# A nanobody against a Myxococcota tRNA methyltransferase domain protein

The target was the tRNA (guanine-N(1)-)-methyltransferase C-terminal domain-containing protein from Myxococcota.

Target sequence: MRLALALVHYPVLDRSGETVTTAITNLDLHDMARSARTYGAERLFVVHPVAAQRALAERIKEHWVLGSGKRRIPDRAVALDVLSVVPSLDDVYSALSGSGRRGVEVWTTAAASRGLPVTSYAATRARLAQASDPVVILFGTGWGLAPEVIADADVRIEPIRAEASTGYNHLSVRAACAITLDRLLGDRNAG

Starting nanobody, numbered sequentially along the chain: QVQLVESGGGLVQAGGSLRLSCAASGFTSSPYVTGWYRQAPGKQRELVAAITSDGYTYYADFVEGRFTISRGNAKNTVYLQMNSLSVEDTAVYYCATYITNDKGILRQYWGQGTQVTVSS

Backbone model:
């Protein structure tokens, strides 16, 4: 079974629902790479259409993987080895399968159902265990993935909900990633 | 309003050098990345080099050590020093800067471009 993650900076929404591009941050790259490594994802893709932003991400990776960071903080260097910086979602799919989109199970996280079917974590775990194609889970920055990305997905994982009736739109992408991975792959007996 | 003005282009013989300048005005102190791009006739625009506000640099593979991106002392000017130029470097060179707001949304600003022509 193959699992990858994608941190998506475009196409995502701003607060008004318009499609925008967001900036790459060091914190997201480090935290999500560590989560990917911890839970056994083979790759963390960073999707960004702006070449100068991809250059920034590559510089961060080079500092930690190839430079003094690797020898001084080896856990960070190991985590960033899973990092791949690509211009688009199509590049993610092509990297995972020679059939492109058709050869990849594309899963999204959702803040709300928006009238589209969602899949429970229990059913999603079962599907992951039986997957024959590589699975990629997309995490949207900003106010979430654009609607066309969500509509294209094979699985829309149910929203992360707290027991309290609170707004969950303020959960960082790093936290959403870690919680999602733990619900899918965590040791449920460890408490 | 952010404005970017490139200068320093021109005609140069192969093996020669040029220094491009990108003068910026109207930008805030928000974090940003400035890049030099080029576009040859009939080709897609491609990134040549980039520099962050912290001074980290990136170069495309085709640069092969021939170009250096730098920021001026006043930090409102970004330079591209181009050495060992060849005919394949002939293109319009554009600078672009990327500014984020406090919400992480990128806004991109482009200059008008400066022509670099390398003759054999």
């Amino acid at each position: 079974m193959r699992l990858a993650l994608a941190l998506v900076h475009y196409p995502v929404l701003d607060r008004s629902g318009e499609t925008v591009t967001t900036a790459i941050t060091n914190l997201d790259l480090h935290d999500m790479a560590r989560s990917a490594r911890t839970y056994g994802a083979e790759r963390l893709f960073v999707v960004h259409p702006v070449a100068a932003q991809r250059a920034l991400a590559e510089r961060i990776k080079e500092h930690w993987v190839l430079g003094s960071g690797k020898r001084r903080i080896p856990d960070r260097a190991v985590a960033l080895d899973v990092l791949s910086v690509v211009p688009s979602l199509d590049d993610v799919y092509s990297a995972l399968s020679g059939s492109g989109r058709r050869g990849v199970e594309v899963w999204t996280t959702a803040a709300a159902s928006r009238g589209l079917p969602v899949t429970s974590y229990a059913a999603t775990r079962a599907r992951l265990a039986q997957a024959s194609d590589p699975v990629v889970i997309l995490f949207g920055t900003g106010w979430g993935l654009a609607p066309e990305v969500i509509a294209d997905a094979d699985v829309r994982i149910e929203p992360i909900r707290a027991e309290a009736s609170t707004g969950y739109n303020h959960l960082s992408v790093r936290a959403a990633c870690a919680i999602t991975l733990d619900r899918l792959l965590g040791d449920r007996n460890a408490g | 309003q952010v404005q970017l003005v490139e200068s320093g282009g021109g005609l140069v013989q192969a093996g020669g050098s040029l220094r491009l300048s990108c003068a910026a005005s109207g930008f805030t102190s928000s974090p940003y990345v400035t890049g030099w791009y080029r576009q040859a006739p009939g080709k897609q625009r491609e990134l040549v080099a980039a520099i962050t506000s912290d001074g980290y640099t990136y170069y495309a593979d085709f640069v092969e050590g021939r170009f250096t991106i730098s920021r001026g002392n006043a930090k409102n000017t970004v330079y591209l020093q181009m050495n060992s130029l060849s005919v394949e470097d002939t293109a319009v060179y554009y600078c672009a800067t990327y500014i984020t707001n406090d919400k992480g949304i990128l806004r991109q600003y482009w200059g008008q471009g400066t022509q670099v022509t390398v003759s054999s």

All structures and outcomes here were predicted by computation, and none was tested experimentally.

## CDR3 at the target's Ala23 loop

The first mutant, T100Y, came out behind the starting design in the prediction. Thr100, in the nanobody's CDR3, had rested against Ala23 in a target loop, whereas the tyrosine version could not be placed reliably. The aromatic ring was perhaps too bulky for the site, and the starting design remained the current lead.

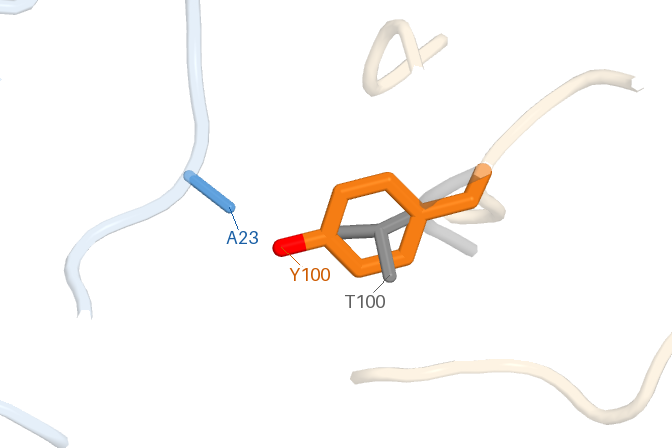
T100Y beside target Ala23, with the old side chain in gray, the new one in orange and the target in blue. Each close-up shows one of several predicted models, with close polar atoms joined by dashes; the text goes by what most predictions agree on, which may be fewer bonds.

## CDR1 and the CDR2 helix contact

With P31R/Y56L, the modelled interface improved. Neither proline nor arginine at CDR1 position 31 kept a steady contact with the target. In CDR2, Tyr56 had lain against target Arg59, while the new leucine met the target's own Leu56 in the same helix. Pairing two aliphatic side chains plausibly helped, although this mutant alone could not separate the mutations. Both were carried forward.

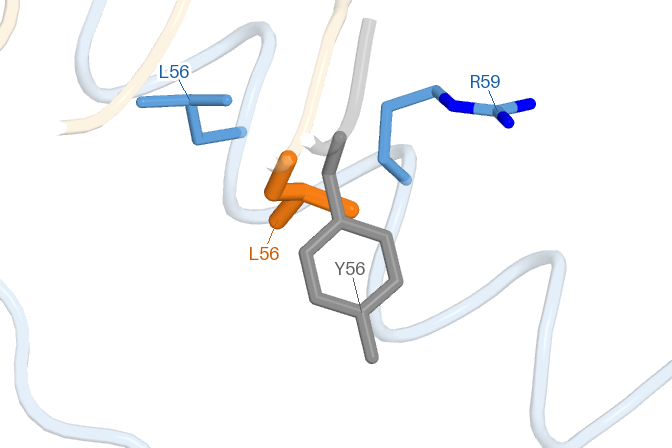
The binder's Y56L mutation with target Leu56 and Arg59.

## CDR3 along the target's loops

T100A was inferior to the current lead by the score. Threonine had fitted against target Ala23, but alanine only grazed it. Removing the branch of the side chain probably left this spot underfilled.

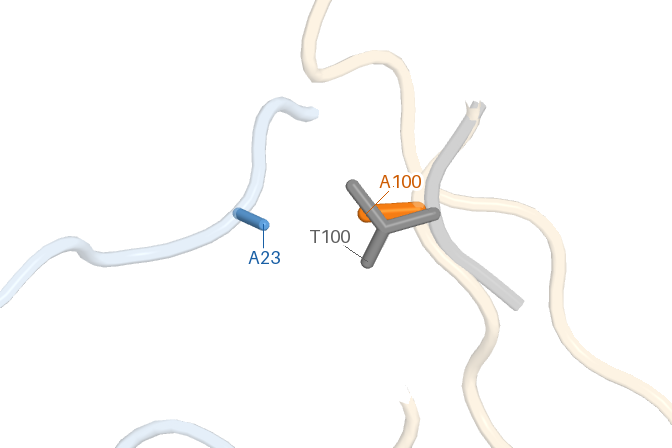
T100A beside target Ala23.

T100Y, now made in the P31R/Y56L background, was predicted to be severely damaging. The threonine contact with target Ala23 again gave way to an uncertain binding arrangement. Together with the alanine result, this suggested a preference for a side chain of modest size.

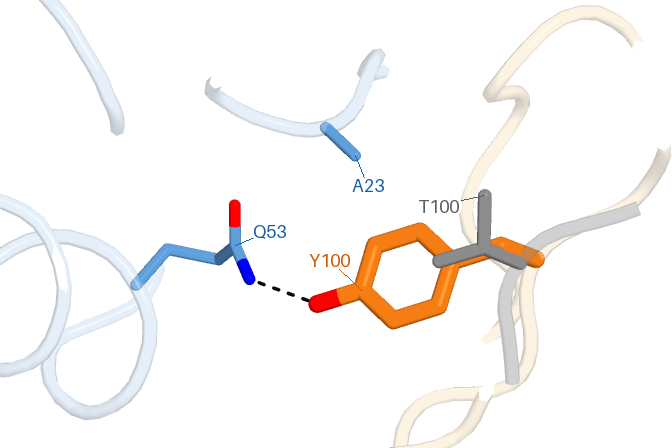
T100Y with target Ala23 and Gln53.

The G104S mutant was expected to be a weaker binder than the current lead. Binder Gly104 formed a main-chain hydrogen bond with the backbone of target Ala23, and serine preserved it, so the contacts did not explain the decline. Glycine may have better suited the local backbone shape or a confined space.

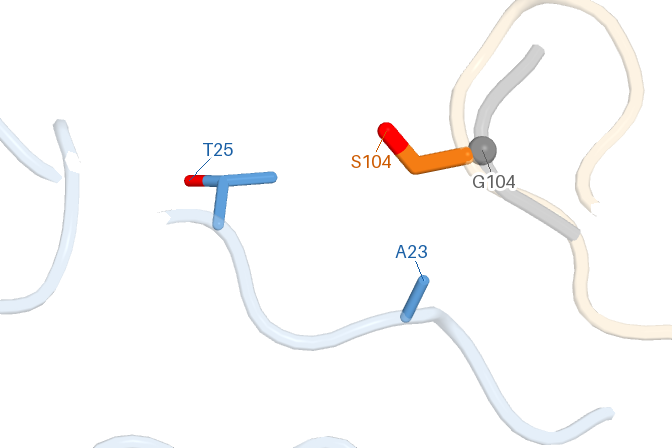
G104S with target Ala23 and Thr25.

The charge reversal K103E was predicted to be advantageous. Lys103 in CDR3 had no consistent partner on the target, whereas glutamate formed a salt bridge with Arg15 in a target loop. Exchanging a like charge for a complementary one was the likely benefit, and Glu103 became part of the current lead.

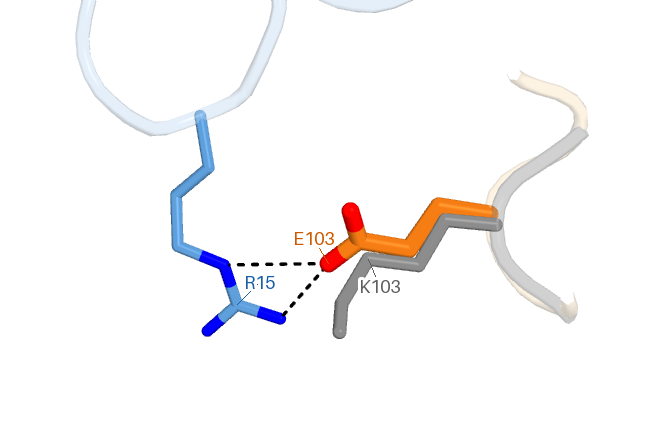
K103E beside target Arg15.

The double mutant Y98W/T100F came out far behind in the prediction. Binder Tyr98 had covered target Val50 and Ala52, with Thr100 against target Ala23. Once both CDR3 residues were enlarged, the complex could not be modelled with confidence. Crowding was a reasonable inference, consistent with the tyrosine results at position 100, but the effect of Trp98 alone remained unknown.

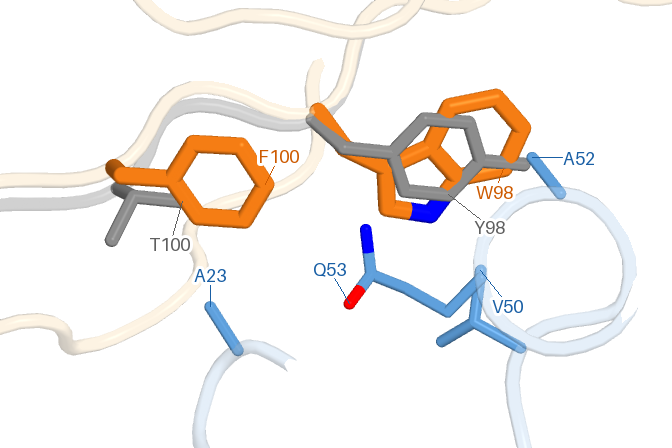
Y98W/T100F with target Ala23, Val50, Ala52 and Gln53.

With I105L, the modelled interface deteriorated. Ile105 in CDR3 had touched target Asp14 and Val20, both strand residues, while leucine reached only Asp14. Framework Tyr37 also lost its contact with target Ala51. Because these side chains are isomers, the difference probably lay in their branching and the resulting fit against Val20.

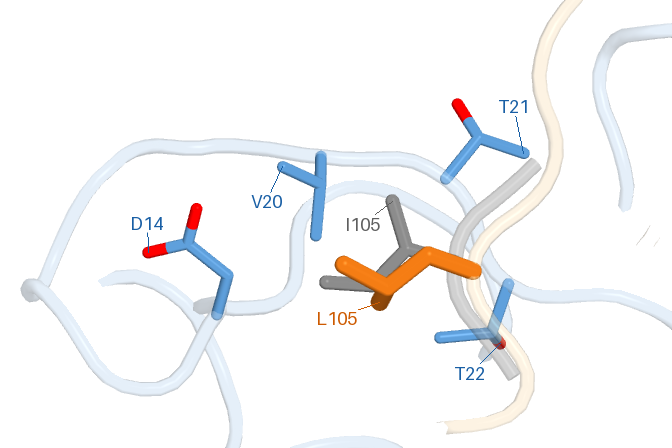
I105L with target Asp14, Val20, Thr21 and Thr22.

## CDR2 around target Arg59

Returning to tyrosine through L56Y gave a mutant that was inferior by the score. In the model of the current lead, binder Leu56 leaned on target Arg59, which the tyrosine scarcely reached. Since binder Arg31 was retained, this comparison isolated position 56 and supported leucine as a contributor to the earlier gain from P31R/Y56L.

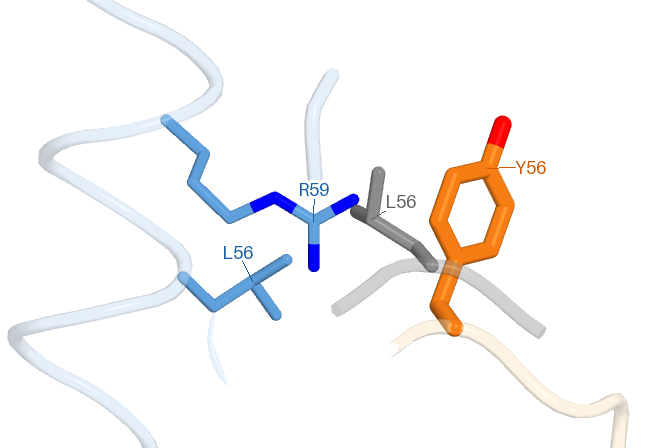
The binder's L56Y mutation with target Leu56 and Arg59.

A50D was predicted to be damaging. Ala50 in CDR2 had only brushed target Ala52, and aspartate gained a salt bridge with target Arg59. In the binder's framework, however, Tyr37 lost its packing against target Ala51, as did Leu47 against target Ala52. The ion pair apparently did not repay the lost packing or the cost of placing a charge near a nonpolar surface.

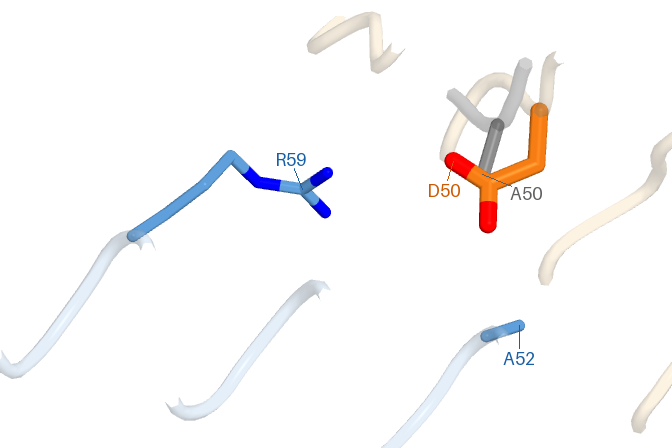
A50D with target Ala52 and Arg59.

The prediction put Y58D behind the current lead. Tyr58 in CDR2 had spanned Ala55 and Arg59 on the target helix. Aspartate kept only the Ala55 contact and made no salt bridge with the arginine, while the hydrogen bond from the backbone of binder Thr57 to target Arg59 disappeared. A nearby opposite charge was evidently not enough to make an acidic residue useful.

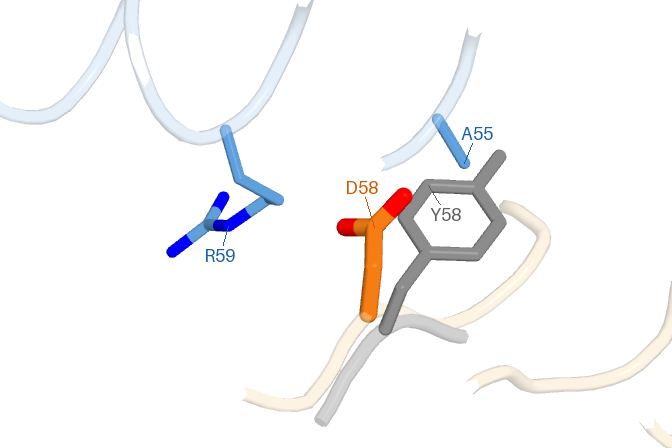
Y58D with target Ala55 and Arg59.

## Backbone hydrogen bonds and their neighbours in CDR3 and CDR2

I105H/L106T was expected to be a much weaker binder. In the current lead, Ile105 lay against target Asp14 and Val20. Binder Leu106 contacted target Thr21, Thr22 and Gln53, and its backbone was hydrogen-bonded to that of Thr21. The mutant had no dependable position on the target. Making both residues more polar may have removed a hydrophobic anchor of CDR3, though the loss could not be assigned to either mutation.

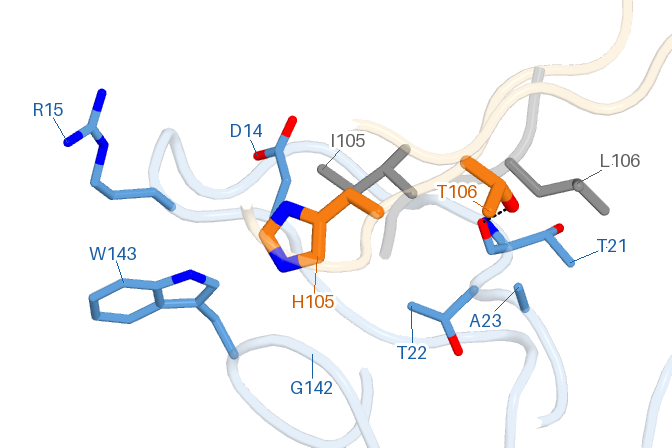
I105H/L106T with target Asp14, Arg15, Thr21, Thr22, Ala23, Gly142 and Trp143.

T57R/E103D was predicted to be tolerated, finishing about level with the current lead. Binder Arg57 kept the hydrogen bond to target Arg59, understandably for a bond made through the binder's backbone. Asp103 maintained the salt bridge with target Arg15 and also touched target Trp143. Preserving these polar interactions probably accounted for the even result, and neither mutation was carried forward.

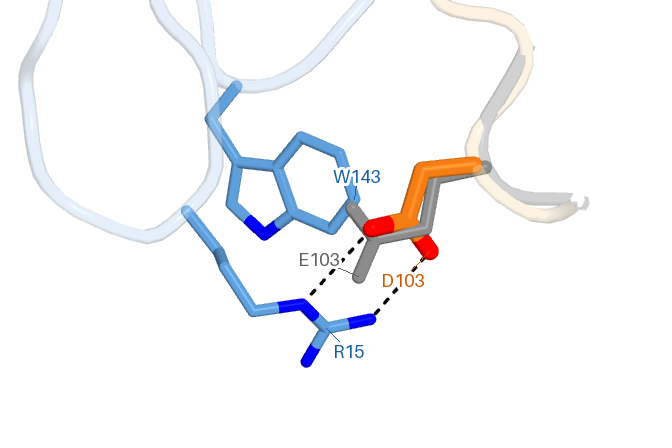
E103D with target Arg15 and Trp143.

By the score, Y58Q was inferior. Like aspartate, glutamine at this CDR2 position kept the contact with target Ala55 but gave up tyrosine's packing against target Arg59. Negative charge was therefore unlikely to be the whole problem with Y58D, since both polar replacements surrendered packing and added none.

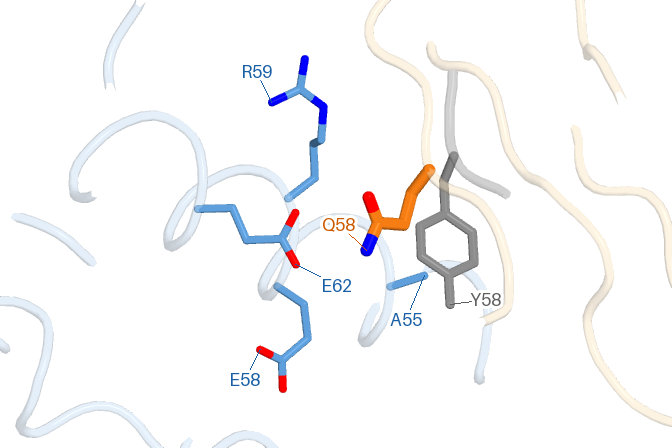
Y58Q with target Ala55, Glu58, Arg59 and Glu62.

## Packing at target Ala23 and Leu56

When T100Y was made in the current lead, which now carried Glu103, the modelled interface deteriorated sharply. This time tyrosine sat against target Ala23 as threonine had, and binder Leu56 gained a contact with target Leu56. These contacts did not account for the result, but tyrosine had been unfavorable in each background.

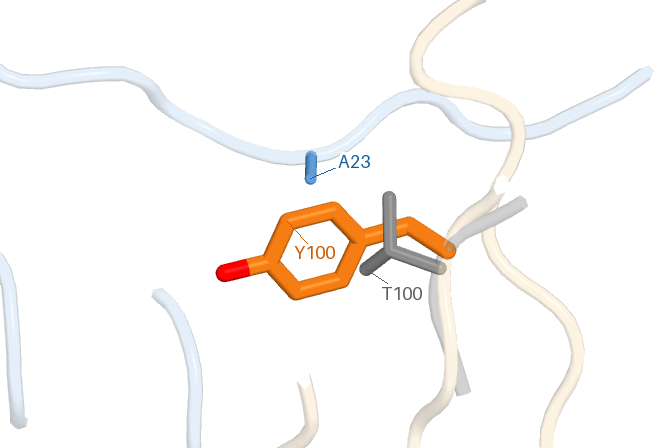
T100Y next to target Ala23.

V33I/T100A came out behind in the prediction. In CDR1, Val33 had made only glancing contact with target Ala52 and Gln53, whereas isoleucine settled against target Leu56. Binder Ala100 again lost most of threonine's contact with target Ala23. T100A had been unfavorable alone and may have driven this outcome, leaving the value of Ile33 unresolved.

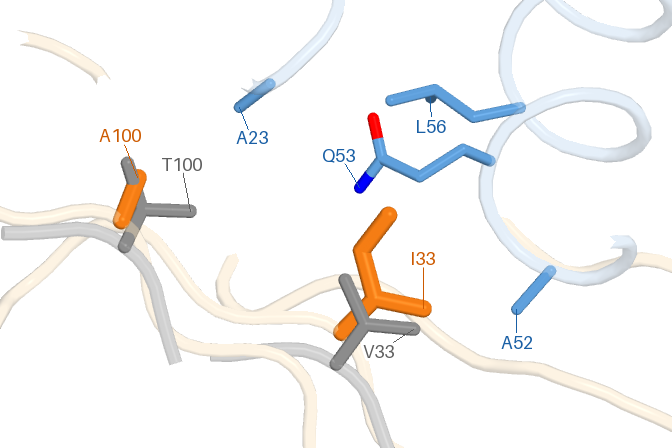
V33I/T100A with target Ala23, Ala52, Gln53 and Leu56.

Y58A was far superior to the current lead by the score. Where tyrosine had contacted target Ala55 and Arg59, alanine contacted target Ala55 and Leu56. Elsewhere in CDR2, Ala50 gained packing against target Ala52 and Leu56, and binder Leu56 also engaged target Leu56. A small nonpolar residue probably let CDR2 settle closer to the helix, an adjustment that the larger, polar aspartate and glutamine had not produced. The mutation was kept.

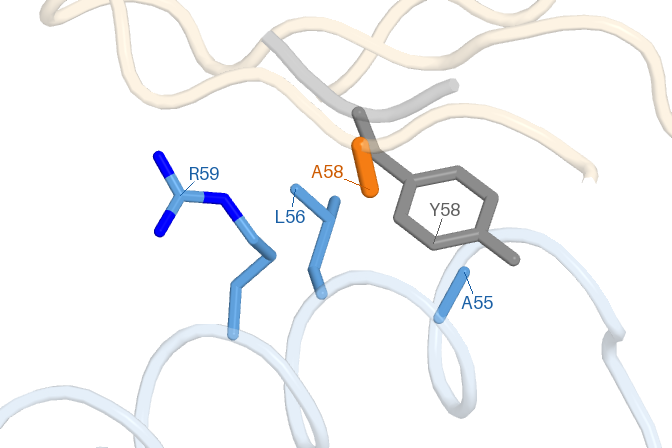
Y58A with target Ala55, Leu56 and Arg59.

## The interface as a whole

The best design overall was P31R/Y56L/Y58A/K103E. It came out far ahead of the starting nanobody in the prediction, and its interface was modelled with confidence.

Final nanobody: QVQLVESGGGLVQAGGSLRLSCAASGFTSSRYVTGWYRQAPGKQRELVAAITSDGLTAYADFVEGRFTISRGNAKNTVYLQMNSLSVEDTAVYYCATYITNDEGILRQYWGQGTQVTVSS

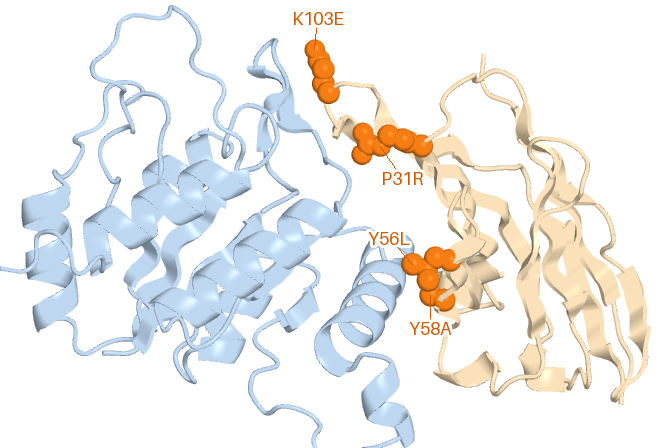
The final complex, with the target in pale blue, the binder in pale orange and the side chains changed by P31R/Y56L/Y58A/K103E as orange spheres.

Against the target helix bearing Ala52, Ala55, Leu56 and Arg59, the predictions favored a compact, largely nonpolar CDR2 surface, with alanine at binder positions 50 and 58 and leucine at 56. These residues joined binder Val33 and Thr52 around target Leu56. Nearby, binder Leu47 and Tyr98 covered the target from Val50 to Ala52. Hydrogen bonds linked binder Tyr37 to the backbone of target Ala52, and the backbone of binder Thr57 to target Arg59. Binder Arg31 had no demonstrated role.

Along the target's loops and strands, the predictions favored a closely fitted CDR3. This meant a modest, branched threonine at 100 and an acidic residue at 103 facing target Arg15, followed by glycine at 104 and the hydrophobic pair Ile105 and Leu106. The backbones of binder residues 104 and 106 paired with target Ala23 and Thr21, respectively.

The binder changes they disfavored were aromatic residues or alanine at 100, serine at 104, leucine at 105 and a polar pair at 105 and 106. In CDR2, they argued against tyrosine at 56, bulky or polar residues at 58, and aspartate at 50, whose salt bridge came at the expense of neighbouring packing.